Q: The target is a ubiquitin-like domain-containing protein from Streblomastix strix: MSEEQKNQAQLIKVTVERITGLTFEFEVDPNEKVIAIAQKIEEKTGVPVNQLRLFLKGRVFNFNETLSEQGIVDGSTLQFSFRGPGG

The starting minibinder is: SKLKKIILKVANKYMKDLEVNEDAEDILEDLFRELLEDQGLKFKKFKKVVKDLVKVLLKVRKKNGKISKNEIETIATIYANKMIKVGGIDDQ

Predicted structure:
């Protein structure tokens, strides 16, 4: 019980950046699903989660897997873009 | 040219470490669109040229396993000129 709560309280720092220069830094639980990061971007930008793509080096992260499952660690920098036909 | 600078920014920042996969084309298109729109340009006018540009960048990277600065410069010059023409931007 207390060991698991301690682990959940030990957050990692993840930076997300857009090619235009917009950058956010979040503290997140590595056992949470990646969608949690997308939700935080939605809170900051107003852009719905379903219009976001999170990626690194051309690999799109799966929103339904955890940060640790996808190799996201403390100090990671991820990239994001907004999907779809812009205009 | 602002258009050449946009192409160089995406190519220099992304093409060195990019894993060429089925998402790469869509990601690169998004990045070009976001930078064009950040400069106040309408992506609709550039969409076909950008799609072609992205395919050329990925083809060169896939064929050689890398893309050189000279190749990036050549491609950027060619496609900046193509974008000027389709965007209706006065060329002086």
């Amino acid at each position: 019980m207390s060991e698991e709560q301690k682990n959940q309280a030990q957050l990692i720092k993840v930076t997300v950046e857009r090619i235009t220069g917009l950058t956010f830094e979040f503290e997140v639980d590595p056992n949470e699903k990646v969608i949690a990061i997308a939700q935080k971007i939605e809170e900051k930008t107003g852009v719905p989660v379903n219009q976001l793509r999170l990626f690194l080096k051309g690999r799109v992260f799966n929103f339904n897997e955890t940060l640790s499952e996808q190799g996201i660690v403390d100090g990671s920098t991820l990239q994001f873009s907004f999907r779809g036909p812009g205009g | 040219s602002k258009l050449k600078k946009i192409i160089l920014k995406v190519a220099n920042k992304y093409m060195k470490d990019l894993e060429v996969n089925e998402d790469a084309e869509d990601i690169l298109e998004d990045l070009f669109r976001e930078l064009l729109e950040d400069q106040g340009l309408k992506f609709k006018k550039f969409k076909k040229v950008v799609k072609d540009l992205v395919k050329v960048l990925l083809k060169v990277r896939k064929k050689n396993g890398k893309i050189s600065k000279n190749e990036i410069e050549t491609i950027a010059t060619i496609y900046a000129n193509k974008m000027i023409k389709v965007g209706g931007i006065d060329d002086q």

All structures and substitution effects here are computed predictions, not measurements.

How does the binder fare with I27V, E34L and E37R?

A: I27 rests on target R53, F55, G58 and V60, E34 engages target R18, S81 and F82, and E37 has no steady partner. The predicted effect is strongly negative, with no reliable binding pose. Losing E34's salt bridge to R18 may contribute.

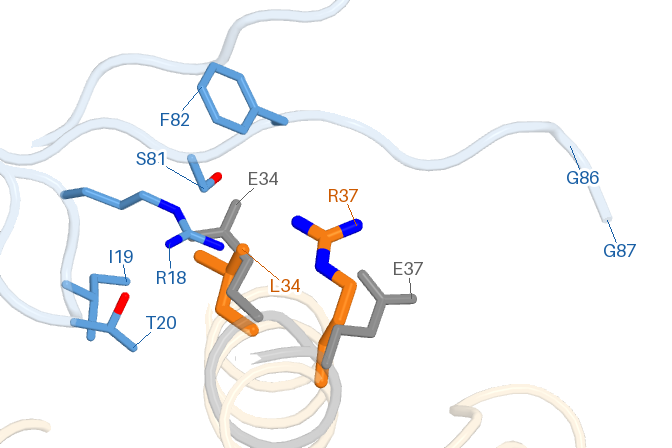
E34L and E37R near target R18, S81 and F82, with old side chains gray, new ones orange and target residues blue. Here and below, any dashes link polar atoms that lie close in one sampled model; a bond that most other predictions lack is treated as absent in the text.

Q: What about Y14D, L18E and E34W?

A: Y14 touches target I19 and Q79, L18 grazes target K57 and G58, and E34 pairs with target R18. The predicted effect is strongly negative, leaving the binder's placement uncertain. Removing both aromatic packing and a charge pair is a plausible cause.

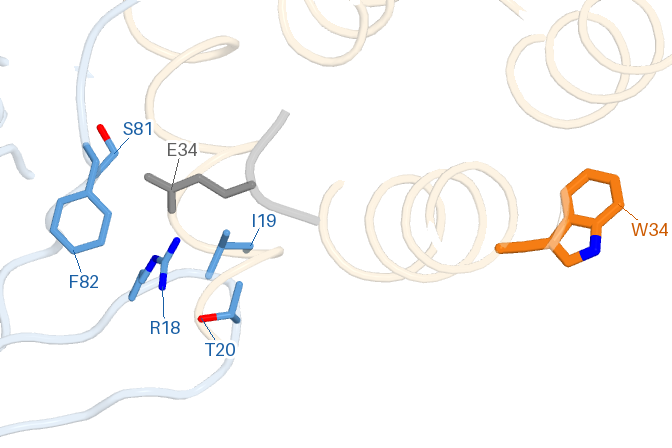
E34W, overlaid on the earlier pose, near target R18 and S81.

Q: And M15L, L31G and I78K?

A: Only L31 contacts the target, at I19. The predicted effect is positive, making this the baseline. G31 barely reaches I19, but binder K9 and V10 now pack against it. Removing bulk may let the first helix settle closer, though no substitution is isolated.

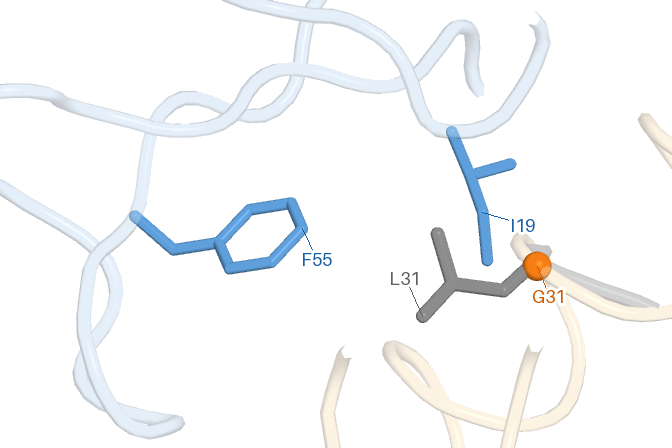
L31G beside target I19 and F55.

Q: What do D26Q and R33H do?

A: D26 grazes target R53, while R33 hydrogen-bonds to the target's F82 backbone and lies against its R83 and G84. Their predicted effect is strongly negative. Q26 packs against R53, but H33 loses steady contact, perhaps because histidine lacks arginine's reach.

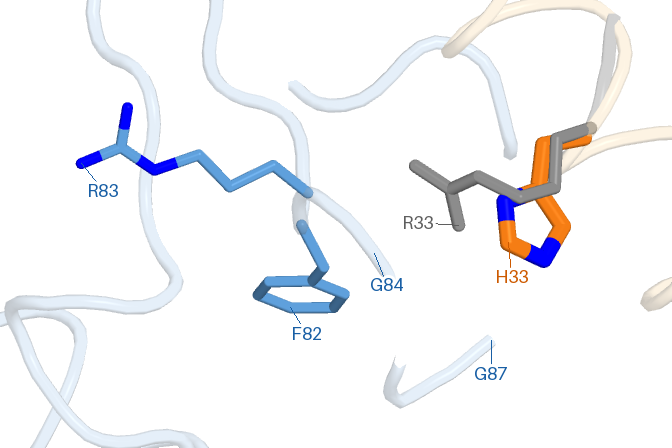
R33H near target F82, R83 and G84.

Q: How about V10L, E34K and L35F?

A: V10 and L35 touch target I19, L35 also meets target T20, and E34 pairs with target R18. A large negative effect is predicted, without a dependable pose. Lysine may repel R18, and the larger hydrophobic residues may crowd I19.

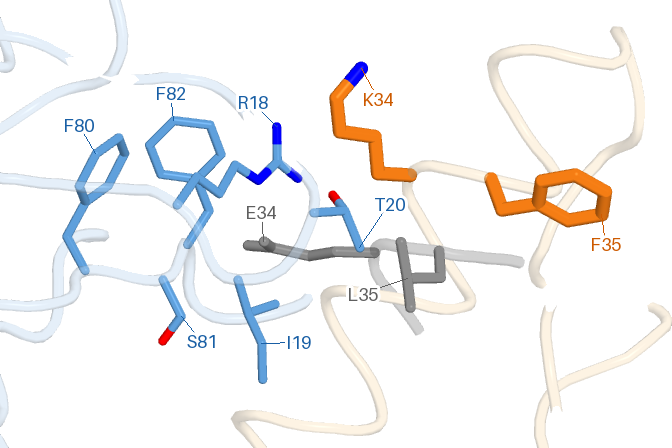
E34K and L35F near target R18, I19 and T20.

Q: What happens with D17E, E19L and I27L?

A: D17 touches target K57, E19 bonds to that residue's backbone and pairs with target R59, and I27 covers target F55, G58 and V60. The predicted effect is negative. These contacts persist except for the R59 salt bridge, suggesting that E19's charge matters.

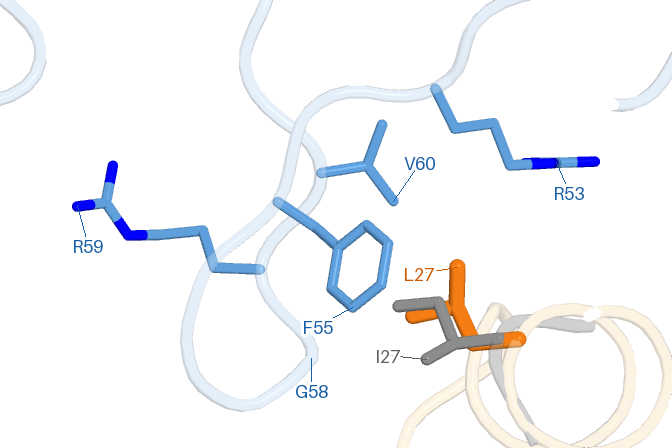
I27L against target F55, G58 and V60.

Q: And Y14V, D23I and G31W?

A: Y14 packs against target I19, F55 and Q79, D23 meets target V60, and G31 grazes I19. Here the predicted effect is negative. W31 reaches I19 and F55, but V14 and I23 disengage. Binder V10, D17 and N21 also lose contacts, while E19 gains a salt bridge to target K57. Tryptophan's bulk may shift the binder.

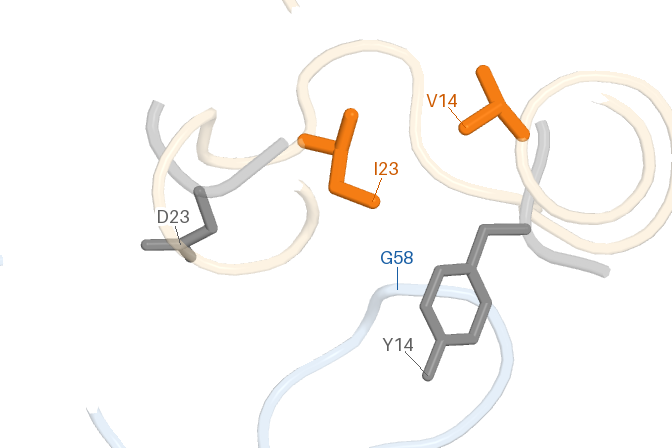
Y14V and D23I with target G58, the old binder overlaid on the new pose.

Q: What about Y14F with I84K?

A: Y14 lies against target I19, F55 and Q79, whereas I84 has no steady target contact. The predicted effect is negative. F14 keeps the same partners, so the contacts do not explain the result.

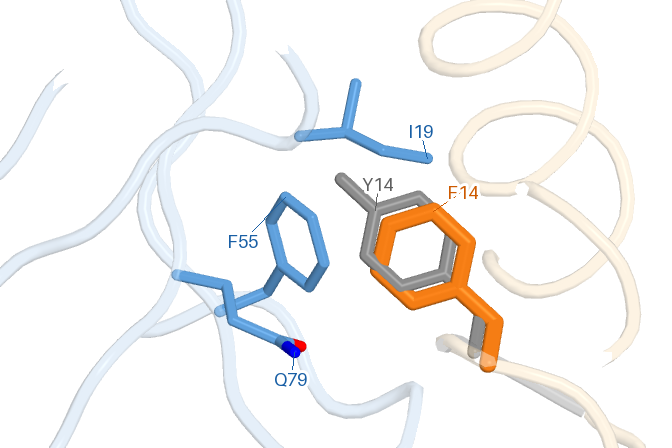
Y14F among target I19, F55 and Q79.

Q: How does the design with F43Y, V60I and R61K fare?

A: All three sit in the binder's third helix, without steady target contacts. The predicted effect is positive, and this becomes the baseline. The replacements stay off the interface, but binder K13 gains a backbone hydrogen bond to target Q79, possibly through adjusted helix packing.

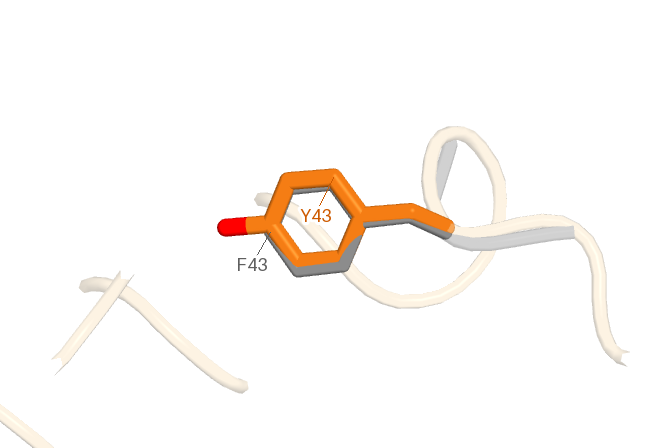
F43Y, with no target residue close enough to show.

Q: What follows from E19F and E34D?

A: E19 forms a salt bridge with target R59, and E34 with target R18. The predicted effect is strongly negative. D34 keeps glutamate's contacts, but F19 retains only the backbone bond to target K57, and binder K13 loses its bond to target Q79. The missing R59 pairing is again a suspect.

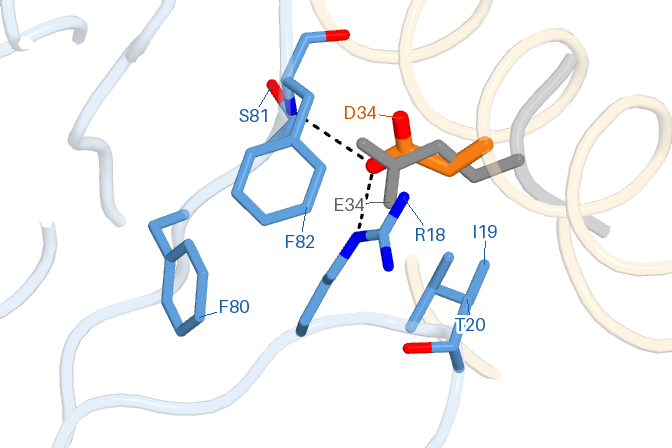
E34D near target R18, S81 and F82.

Q: And D17F, N21D and D30N?

A: D17 grazes target K57, N21 hydrogen-bonds to the target's G58 backbone, and D30 pairs with target R53 and bonds to target S81. Together they have a strongly negative predicted effect. F17 packs against K57, but D21 and N30 keep only glancing contacts. The likely reason is that aspartate cannot donate N21's hydrogen bond and asparagine lacks D30's charge.

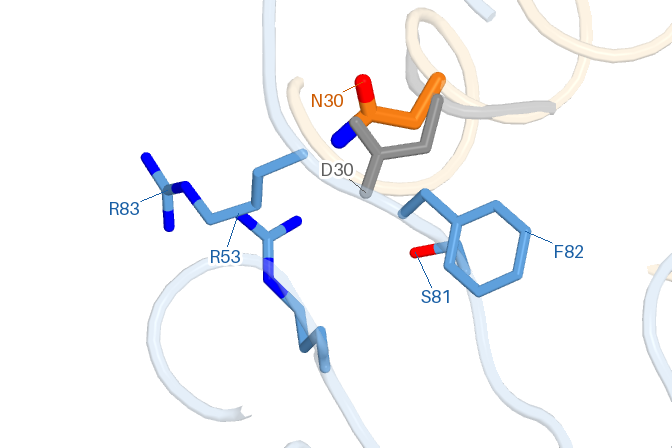
D30N near target R53 and S81.

Q: What about K13Y, D17N and E19R?

A: K13 pairs with target E17, D17 grazes target K57, and E19 engages K57 and target R59. The predicted effect is negative. Y13 hydrogen-bonds to E17 and N17 packs against K57, but both salt bridges vanish and R19 only brushes K57. Arginine probably sits poorly beside the positive K57 and R59.

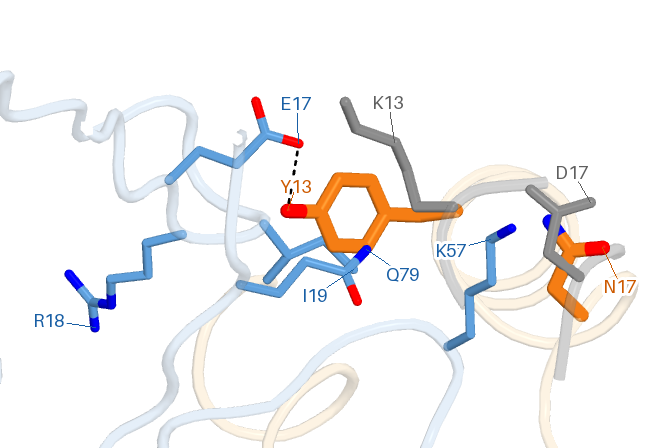
K13Y and D17N near target E17, K57 and Q79.

Q: How about Y14F with D30S?

A: Y14 contacts target I19, F55 and Q79, and D30 holds target R53 and S81. A negative effect is predicted. F14 keeps its packing, while S30 makes just a hydrogen bond to R53, probably a poor replacement for the salt bridge and S81 contact.

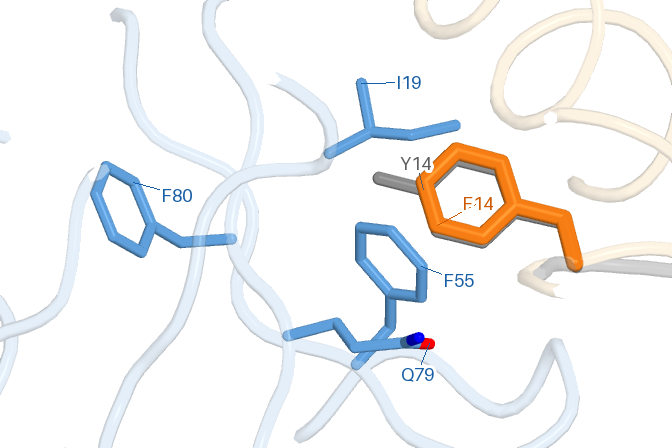
Y14F beside target I19, F55 and Q79.

Q: What do K9E, R33H and E34D do?

A: K9 bonds to the target's I19 backbone, and R33 and E34 to its F82 backbone. The predicted effect is negative. E9 touches I19, H33 touches target G84 and D34 still pairs with target R18, but those backbone bonds disappear, a likely cost. R33H and E34D each appear in earlier designs that fall further, so context seems to matter.

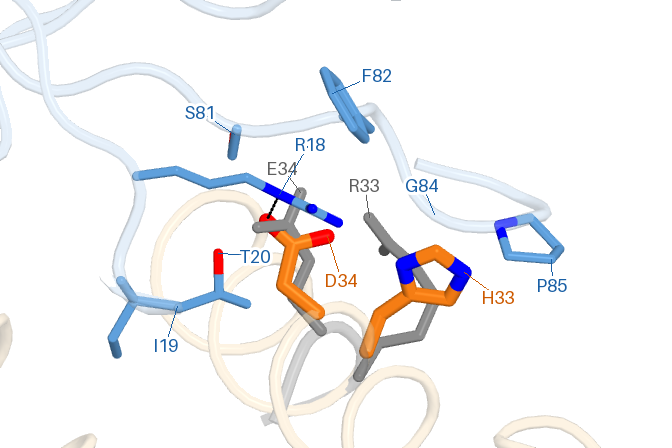
E34D and R33H near target R18, F82 and G84.

Q: And A24S with V86A?

A: These residues, in the binder's second and fourth helices, have no steady target partners. Their predicted effect is positive, so both join the baseline. Neither replacement gains a partner, leaving the improvement unexplained by contacts.

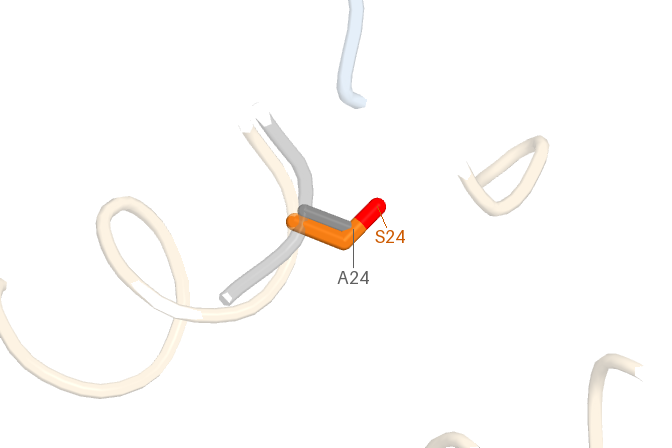
A24S, with no target residue near enough to draw.

Q: What happens with K9M, E19I and L35K?

A: K9 bonds to the target's I19 backbone, E19 pairs with target R59, and L35 covers target I19 and T20. The predicted effect is strongly negative, and no trustworthy pose emerges. Removing two polar anchors while putting a charge against a hydrophobic patch could explain it.

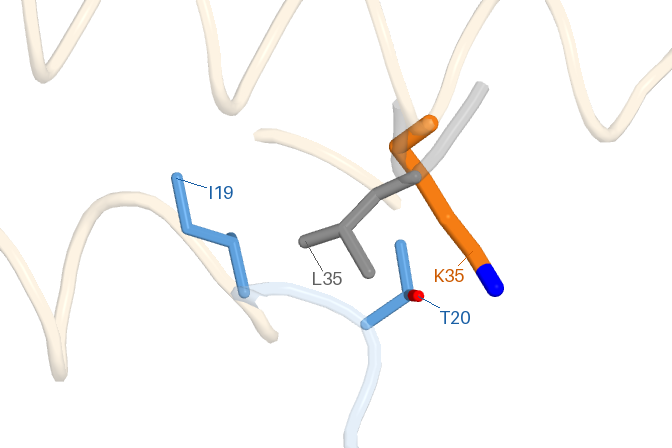
L35K beside target I19 and T20.

Q: What about Y14L, D17Y and I27F?

A: Y14 and I27 share target F55, among other partners, and D17 touches target K57. A strongly negative effect is predicted. L14 keeps only target I19, Y17 makes glancing contacts, and F27 trades target V60 for Q79. The surface around F55 seems to need particular shapes as well as hydrophobicity.

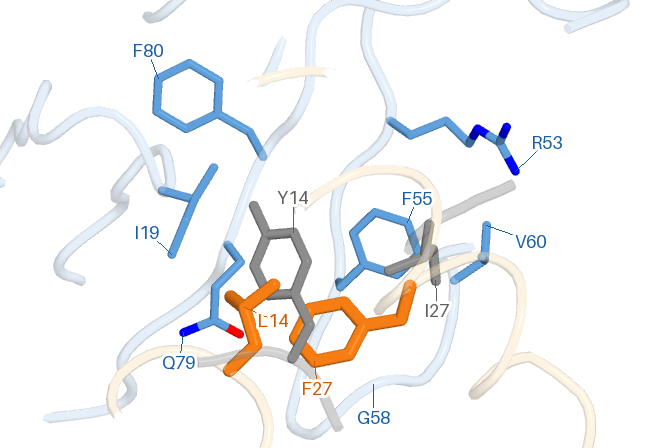
I27F and Y14L around target I19, F55, V60 and Q79.

Q: And D17N, D23G and D30P?

A: D17 touches target K57, D23 meets target V60, and D30 holds target R53 and S81. The predicted effect is strongly negative. G23 disengages, N17 and P30 only skim the target, and R53 loses its salt bridges to binder positions 26 and 30. Glycine and proline may also destabilize the second helix.

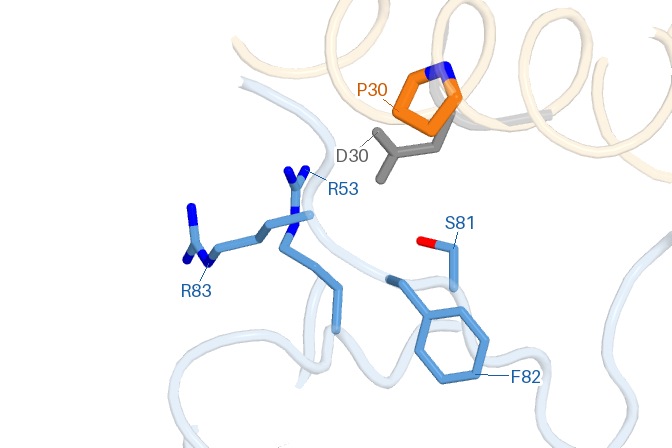
D30P near target R53, S81 and F82.

Q: Which design is best overall?

A: It carries M15L, A24S, L31G, F43Y, V60I, R61K, I78K and V86A, with a strongly positive predicted effect relative to the start: SKLKKIILKVANKYLKDLEVNEDSEDILEDGFRELLEDQGLKYKKFKKVVKDLVKVLLKIKKKNGKISKNEIETIATKYANKMIKAGGIDDQ

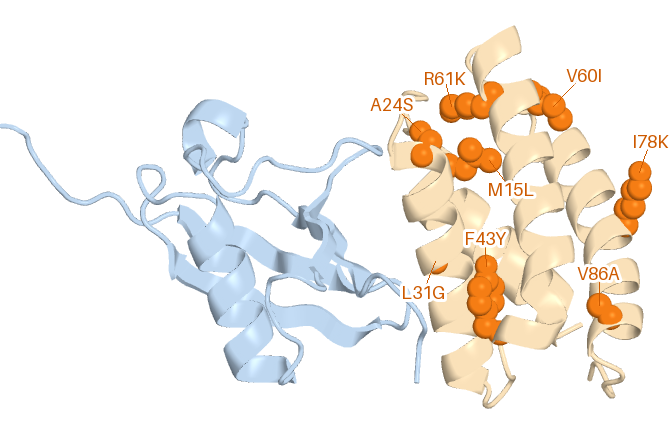
The final complex, with the target pale blue, the binder pale orange and side chains that differ from the start as orange spheres.

Q: What does this target want from a binder?

A: The predictions favor acidic side chains facing the target's arginines: binder E19 at R59, D26 and D30 at R53, and E34 at R18. Binder K13 supplies the opposite charge for target E17. They also favor hydrogen-bond donors, with binder K9, N21 and R33 reaching the target backbone at I19, G58 and F82, respectively.

For packing, they favor tyrosine at binder position 14 and isoleucine at 27 around target F55, and binder V10 and L35 against target I19, with glycine at 31 apparently leaving room. Designs that remove those charges, shrink Y14, put lysine at 35 or put proline at 30 fare worse, although grouped substitutions obscure individual contributions. The predicted gains keep the polar anchors and, apart from L31G, change only residues outside the interface.